Recognition of 5-formyltetrahydrofolate cyclo-ligase by a helical minibinder

A surface that mixes aromatic rings with charged groups asks a binder to cover the rings without stripping the charges of water and leaving them unpaired. This site on 5-formyltetrahydrofolate cyclo-ligase from Chitinophagaceae posed that problem, with a phenylalanine-rich helical patch beside a loop bearing aspartate and arginine.

Target sequence: MTKTDLRKIYREKRLTLTDSERSKLDDLVLIRFQEWSLPGFPESILAFWSLAESHEPSSFLLTDFMQFRIPGLSLAYPKTYPEESRMEAIGVDDDTRFVKGPYGIGEPKSGPVWDPLQIDLVLVPLLTFDQHGHRLGYGKGYYDRFLERCRPDCFRLGISYFPPVDVIPGINEFDVPLNACITPETVYEF

Starting binder, 88 residues: NAELLMILLMQKLVLKRLHREIMAKIDAAGDGATEFELETHQEIKDTIQEVNDVAQQVREGTITRGGVLKAAEGINAKIDVAKVKVAQ

In silico complex, binder last:
């Protein structure tokens, strides 16, 4: 089974979920997150912009919950630069305008560029993950390159509707693993 | 206090969803956002701040259970209004 095969399988699995099914799974993810003891008290979080049309797990429920529990929590969202194969974390607030980026994902129109060394937690989008915390993304390597710039103790948290696969093939030294992944059934820690 | 904070959390989750919806309309309109959309956005922000303030009073122990429930009733009324305005 190749990475390309796994991407196809998991894109298809997500697309078969109805809006009602996704709503229930999102609620369960939030419940698992509430039951789980997040290590430390993050003050700065890089989130991702969930695309409902791509049937992604809602990152918004988790960030809304964390903002409620952690007064003063700061959020950023990615802005991508395809020509340079990189992304940056752009700080946001309730007045920040968003525009459609190069990949159809909402990106902040403006805001301060965060130093990656100051980020306490990154919510990492994924299609699937394995029993060792390796993840399969959308194939562009943006998150691996960005996470390399973060502190080693920056917490890397995934969200998945599905349980992990046994192993993701072709993992190398440049792949940055997750510290945990939340699913509707449980939180996997690595 | 966990029960009272849960009521306020559920209200905040609804308000944050409404906030994202009105911001999506404002973003799509660009420079053409209407006064109605901008006013609705501000009302939602103000209500979110009200929830935050009440939640802080619960954490500090400076508000009674009855005070929280009365505030929550007022917040629900504002949520109902916001739902109608955002749907327009």
């Amino acid at each position: 089974m190749t990475k390309t095969d796994l991407r196809k399988i998991y894109r298809e699995k997500r697309l078969t979920l109805t809006d009602s099914e996704r709503s229930k799974l999102d609620d369960l993810v939030l419940i698992r997150f509430q039951e789980w003891s997040l290590p430390g008290f993050p003050e700065s979080i890089l989130a991702f912009w969930s695309l409902a049309e791509s049937h992604e797990p809602s990152s918004f429920l988790l960030t809304d919950f964390m903002q409620f529990r952690i007064p003063g929590l700061s959020l950023a969202y990615p802005k991508t630069y395809p020509e340079e194969s990189r992304m940056e974390a752009i700080g946001v607030d309730d007045d920040t305008r968003f525009v459609k980026g190069p990949y159809g994902i909402g990106e902040p129109k403006s805001g301060p560029v965060w130093d990656p060394l100051q980020i306490d937690l990154v919510l990492v989008p994924l299609l699937t993950f394995d029993q060792h915390g390796h993840r399969l993304g959308y194939g562009k390597g943006y998150y691996d390159r960005f996470l390399e710039r973060c502190r080693p103790d920056c917490f890397r948290l995934g969200i998945s509707y599905f349980p992990p696969v046994d192993v993701i093939p072709g993992i190398n030294e440049f792949d940055v693993p997750l510290n945990a992944c939340i699913t509707p059934e449980t939180v996997y820690e690595f | 206090n966990a029960e009272l904070l849960m009521i306020l959390l559920m209200q905040k989750l609804v308000l944050k969803r409404l906030h994202r919806e009105i911001m999506a309309k404002i973003d799509a309109a660009g420079d053409g956002a209407t006064e109605f959309e901008l006013e609705t956005h501000q009302e939602i922000k103000d209500t979110i701040q009200e929830v935050n303030d009440v939640a802080q009073q619960v954490r500090e122990g400076t508000i009674t259970r009855g005070g929280v429930l009365k505030a929550a009733e007022g917040i629900n009324a504002k949520i109902d209004v916001a739902k109608v305005k955002v749907a327009q």

All structures and binding effects described here were computed, not measured, and may be mistaken.

In the starting model, the binder's first helix laid Leu5, Leu8, Leu9 and Lys12 against target Phe68. Farther along, binder Lys16, Arg20 and Asp27 formed salt bridges with target Asp94, Asp64 and Arg97, respectively. Each candidate was built on the best design so far, initially this one.

Once the binder acquired Ile26→Gln, the complex was predicted to be far less stable. Ile26, in the first helix, had rested against target Arg97 and hydrogen-bonded to it through the backbone. The candidate could not be placed reliably, leaving its contacts unknown. Since glutamine offers the same backbone, the nonpolar side chain may have helped hold this region in position.

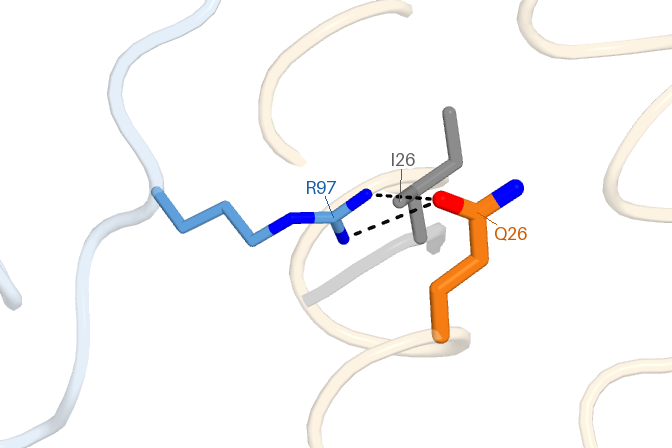
Binder Ile26→Gln beside target Arg97, with the old side chain gray, the new one orange and the target residue blue. Throughout, dashed lines are the polar contacts of just the one model drawn; a bond that most other predictions lack is treated as absent in the text.

Applied to the starting design, Leu5→Phe strongly disfavored predicted binding. Leu5 had lain against target Phe68, and although two aromatic rings can pair well, no trustworthy arrangement of the complex emerged. The contacts therefore offered no explanation, and leucine stayed.

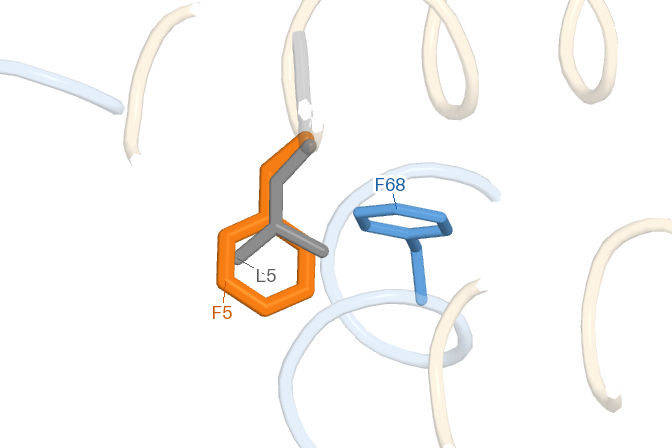
Binder Leu5→Phe near target Phe68, with the variant superimposed on the earlier design's pose.

Predicted binding by the Met6→Gln candidate far surpassed that of the starting design. Either side chain, projecting from the first helix, only grazed target Gln34. An amide may have suited this peripheral position better than a nonpolar chain, but the contacts did not account for the gain. The swap was carried forward.

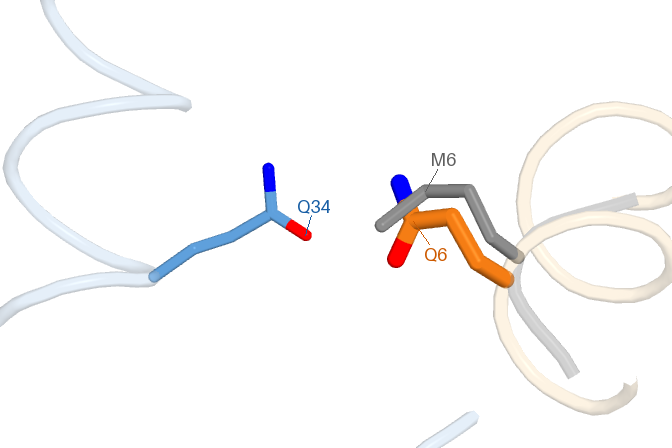
Binder Met6→Gln near target Gln34.

Engineered into the best design so far, His41→Glu greatly loosened modelled binding. His41, in the second helix, had lightly brushed target Asp94 and Asp95, whereas glutamate brought a negative charge close to Asp95. Binder His19 also lost its packing and hydrogen bond with target Asp94, and binder Lys16 its hydrogen bond to target Gln67. Repulsion from the acidic loop probably unsettled these neighbors, and the swap was discarded.

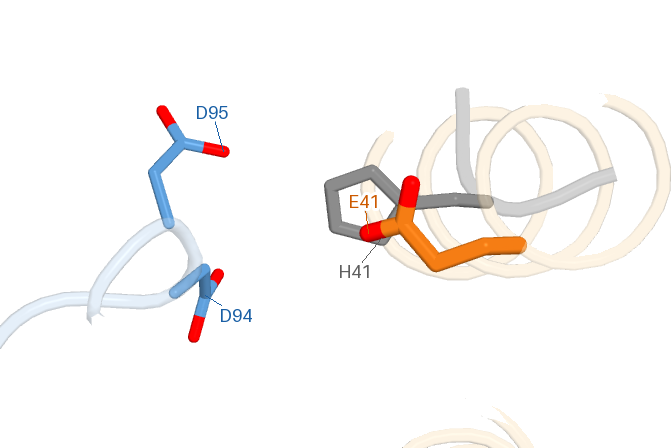
Binder His41→Glu beside target Asp94 and Asp95.

Owing to Lys12→Tyr/Gly67→Asp, the computed interaction was greatly reinforced. Lys12 had leaned on target Phe68, while tyrosine spread across Asp64, Gln67 and Phe68, although binder Leu5 eased away from Phe68. Binder position 67, in the third helix, made no lasting target contact before or after. The broad ring was a plausible source of the gain, but neither swap was tested alone. Both were kept alongside Gln6.

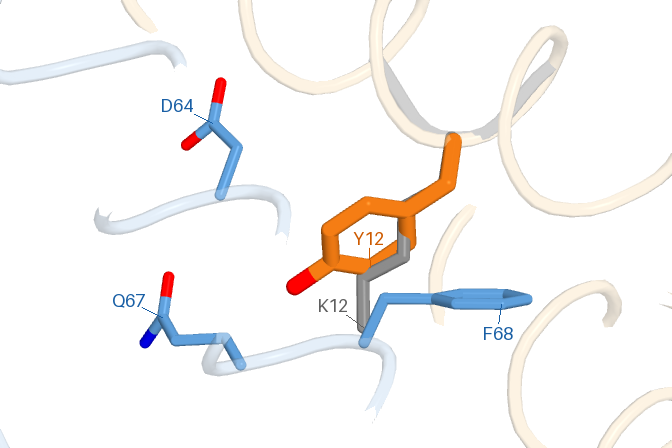
Binder Lys12→Tyr with target Asp64, Gln67 and Phe68.

With Met23→Gln, the complex was expected to be about as stable as before. Both residues, in the first helix, merely skimmed the target loop from Asp94 to Arg97, which may explain the indifference to polarity. The salt bridge from binder Lys16 to target Asp94 disappeared without evident cost. Methionine was retained.

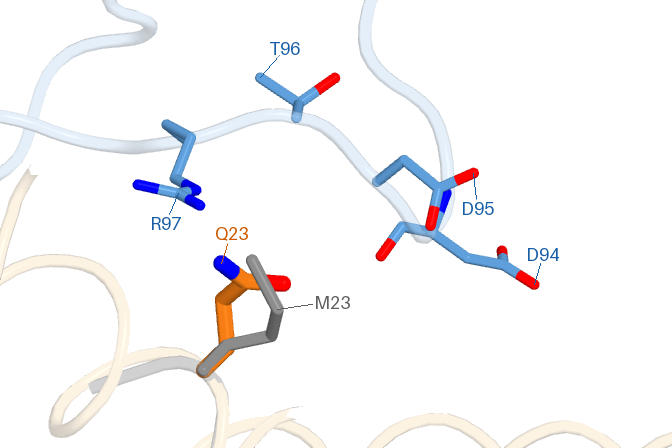
Binder Met23→Gln beside target Asp94, Asp95, Thr96 and Arg97.

Applied to the best design so far, Arg59→Gln was essentially neutral for predicted binding. Arg59 had reached from the second helix to hydrogen-bond with the backbone of target Phe68, and the shorter glutamine found no steady partner. That bond thus appeared dispensable, though the swap was not adopted.

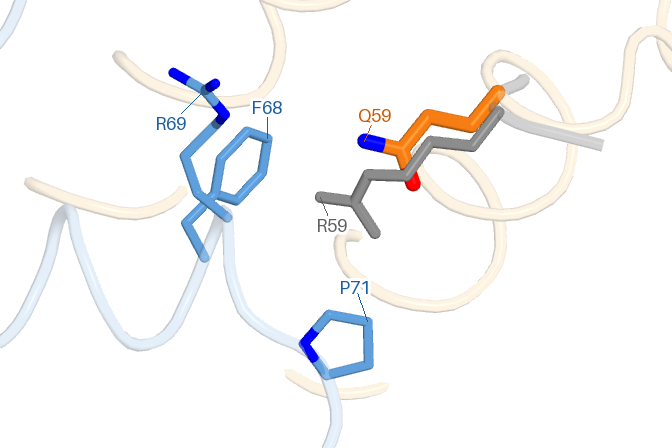
Binder Arg59→Gln near target Phe68, Arg69 and Pro71.

Modelled binding by the Lys16→Tyr candidate resembled that of the best design so far. From the first helix, lysine had packed against target Asp64, hydrogen-bonded to Gln67 and paired with the charge of Asp94. Tyrosine lay against both aspartates and hydrogen-bonded to Asp94, apparently an even exchange. Lysine remained.

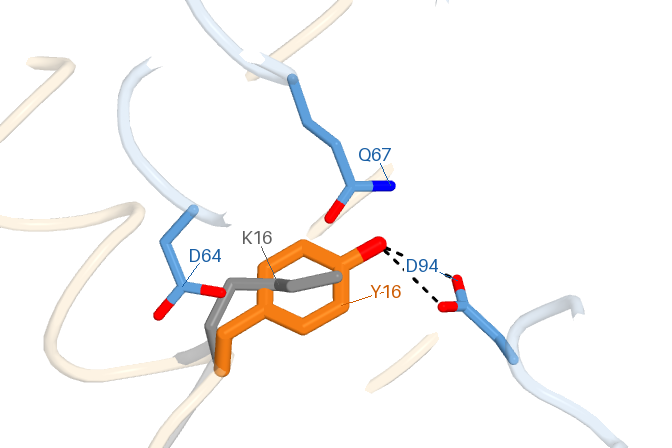
Binder Lys16→Tyr with target Asp64, Gln67 and Asp94.

Introduced into the best design so far, Arg59→Lys preserved predicted binding. Lysine kept the positive charge but gave up the hydrogen bond to the backbone of target Phe68, making only glancing contact with Phe68 and Arg69. Together with the glutamine result, this suggested that neither charge nor bond mattered much here. The candidate was set aside.

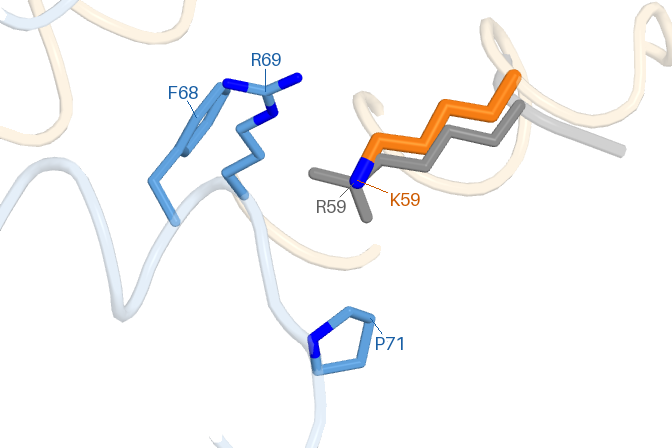
Binder Arg59→Lys near target Phe68, Arg69 and Pro71.

After Leu5→Trp, the computed interaction was largely undisturbed. Leu5 by now scarcely reached target Phe68, and the indole restored packing there, while binder Arg59 lost its hydrogen bond to that residue's backbone. Tolerance of so large a ring argued against bulk alone as the cause of the phenylalanine result, although the surrounding binder had since changed. Leucine was kept.

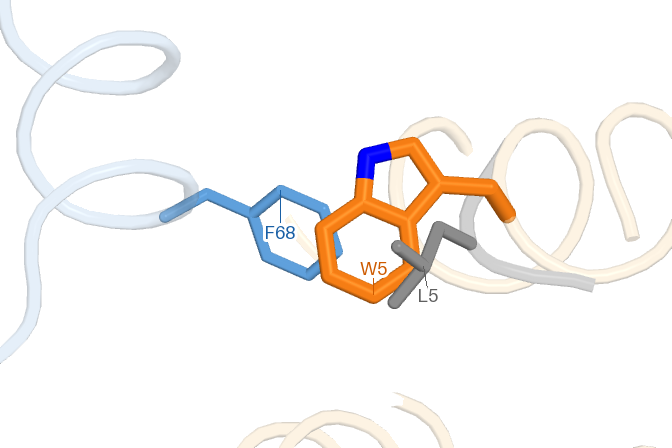
Binder Leu5→Trp beside target Phe68.

When the binder acquired Tyr12→Val, the complex was predicted to stay about as stable. Valine still met target Phe68 but gave up the packing against Asp64 and Gln67, and binder Lys16 lost its salt bridge to target Asp94. Tyrosine stayed, but its wider reach seemed unnecessary. The earlier gain might instead have come from removing a charge beside Phe68, from binder Asp67, or from both.

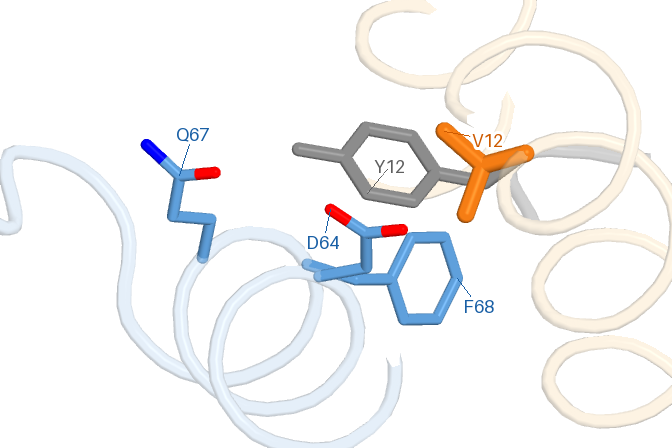
Binder Tyr12→Val with target Asp64, Gln67 and Phe68.

Applied to the best design so far, Asp27→Ile disfavored predicted binding. Asp27, late in the first helix, had formed a salt bridge with target Arg97 and a hydrogen bond to the backbone of Phe98. Isoleucine packed against both residues but could supply neither polar link, and binder Ile26 and Gly30 also lost their hold on Arg97. Packing alone seemed insufficient here, and the swap was dropped.

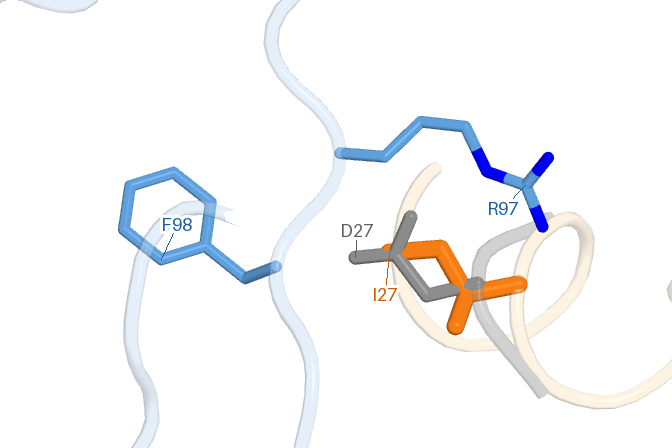
Binder Asp27→Ile beside target Arg97 and Phe98.

Computed binding by the Leu13→Met candidate was similar to that of the best design so far. Leucine, in the first helix, had rested on target Asp64. The longer, flexible methionine also reached Leu30 and Leu61, while binder Met23 settled against target Arg97. The added contact brought no clear benefit, and the swap was not kept.

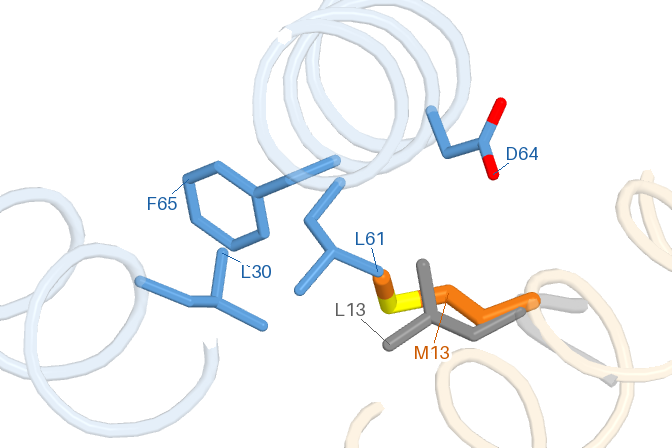
Binder Leu13→Met among target Leu30, Leu61, Asp64 and Phe65.

Engineered together, Leu9→Phe/His41→Ala preserved modelled binding. Phenylalanine kept leucine's contacts with target Phe65 and Phe68 and added Leu30. Alanine removed a hydrogen bond that His41 by then made to the backbone of target Asp94, and binder His19 lost its own bond to that backbone. A gain and a loss may have cancelled, or both may have been minor. Neither swap was carried forward.

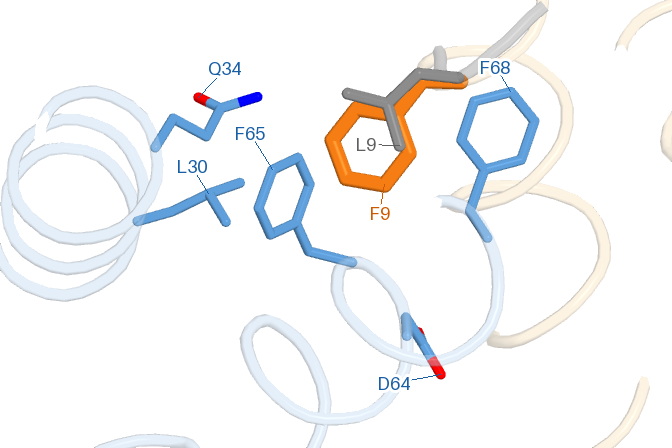
Binder Leu9→Phe among target Leu30, Gln34, Asp64, Phe65 and Phe68.

With Tyr12→Phe/Gly66→Glu, the predicted interaction was essentially undisturbed. Phenylalanine covered target Asp64, Gln67 and Phe68 as tyrosine had, suggesting that the hydroxyl contributed little. Binder position 66, in the third helix, had no persistent target contact in either form. This pair was also left behind.

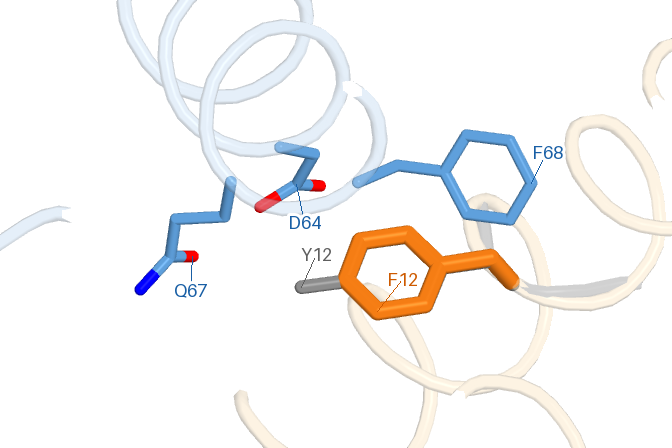
Binder Tyr12→Phe with target Asp64, Gln67 and Phe68.

Given Asp27→Gln, the complex was expected to be roughly as stable as before. Glutamine kept the packing against target Arg97 and Phe98 and the hydrogen bond to the Phe98 backbone, but not the salt bridge. Binder Ile26 lost its contacts with Arg97, and binder Lys16 its bridge to target Asp94. Set beside isoleucine, this suggested that hydrogen bonding at position 27 mattered more than charge. Aspartate was retained.

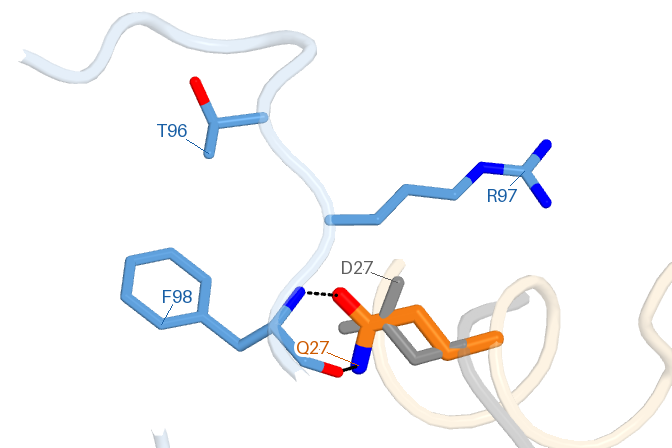
Binder Asp27→Gln beside target Thr96, Arg97 and Phe98.

The best design overall carried Met6→Gln/Lys12→Tyr/Gly67→Asp. Its interface was modelled with confidence, and its predicted binding far exceeded that of the starting binder.

Final sequence: NAELLQILLMQYLVLKRLHREIMAKIDAAGDGATEFELETHQEIKDTIQEVNDVAQQVREGTITRGDVLKAAEGINAKIDVAKVKVAQ

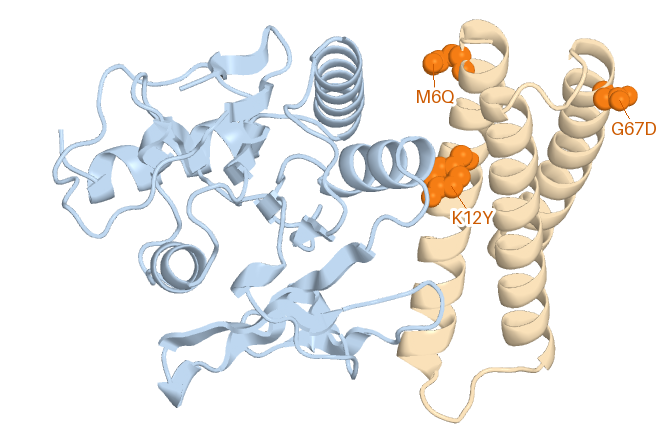
The whole final complex, with the target pale blue, the binder pale orange and the side chains that differ from the start as orange spheres.

The predictions favored a binder that surrounded target Phe68 with uncharged side chains: Leu8, Leu9, Ala55 and an aromatic residue or valine at position 12. They also preferred glutamine to methionine at peripheral position 6. Near target Arg97 and Phe98, they favored nonpolar Ile26 and a hydrogen-bonding side chain at binder position 27. Binder His19, Arg20 and Lys45 engaged the target's aspartates but were never varied, while positions 13, 16, 23 and 59 tolerated the swaps tried. The predictions weighed against a negative charge at binder position 41, glutamine at 26, isoleucine at 27 and, at least in the starting design, phenylalanine at 5.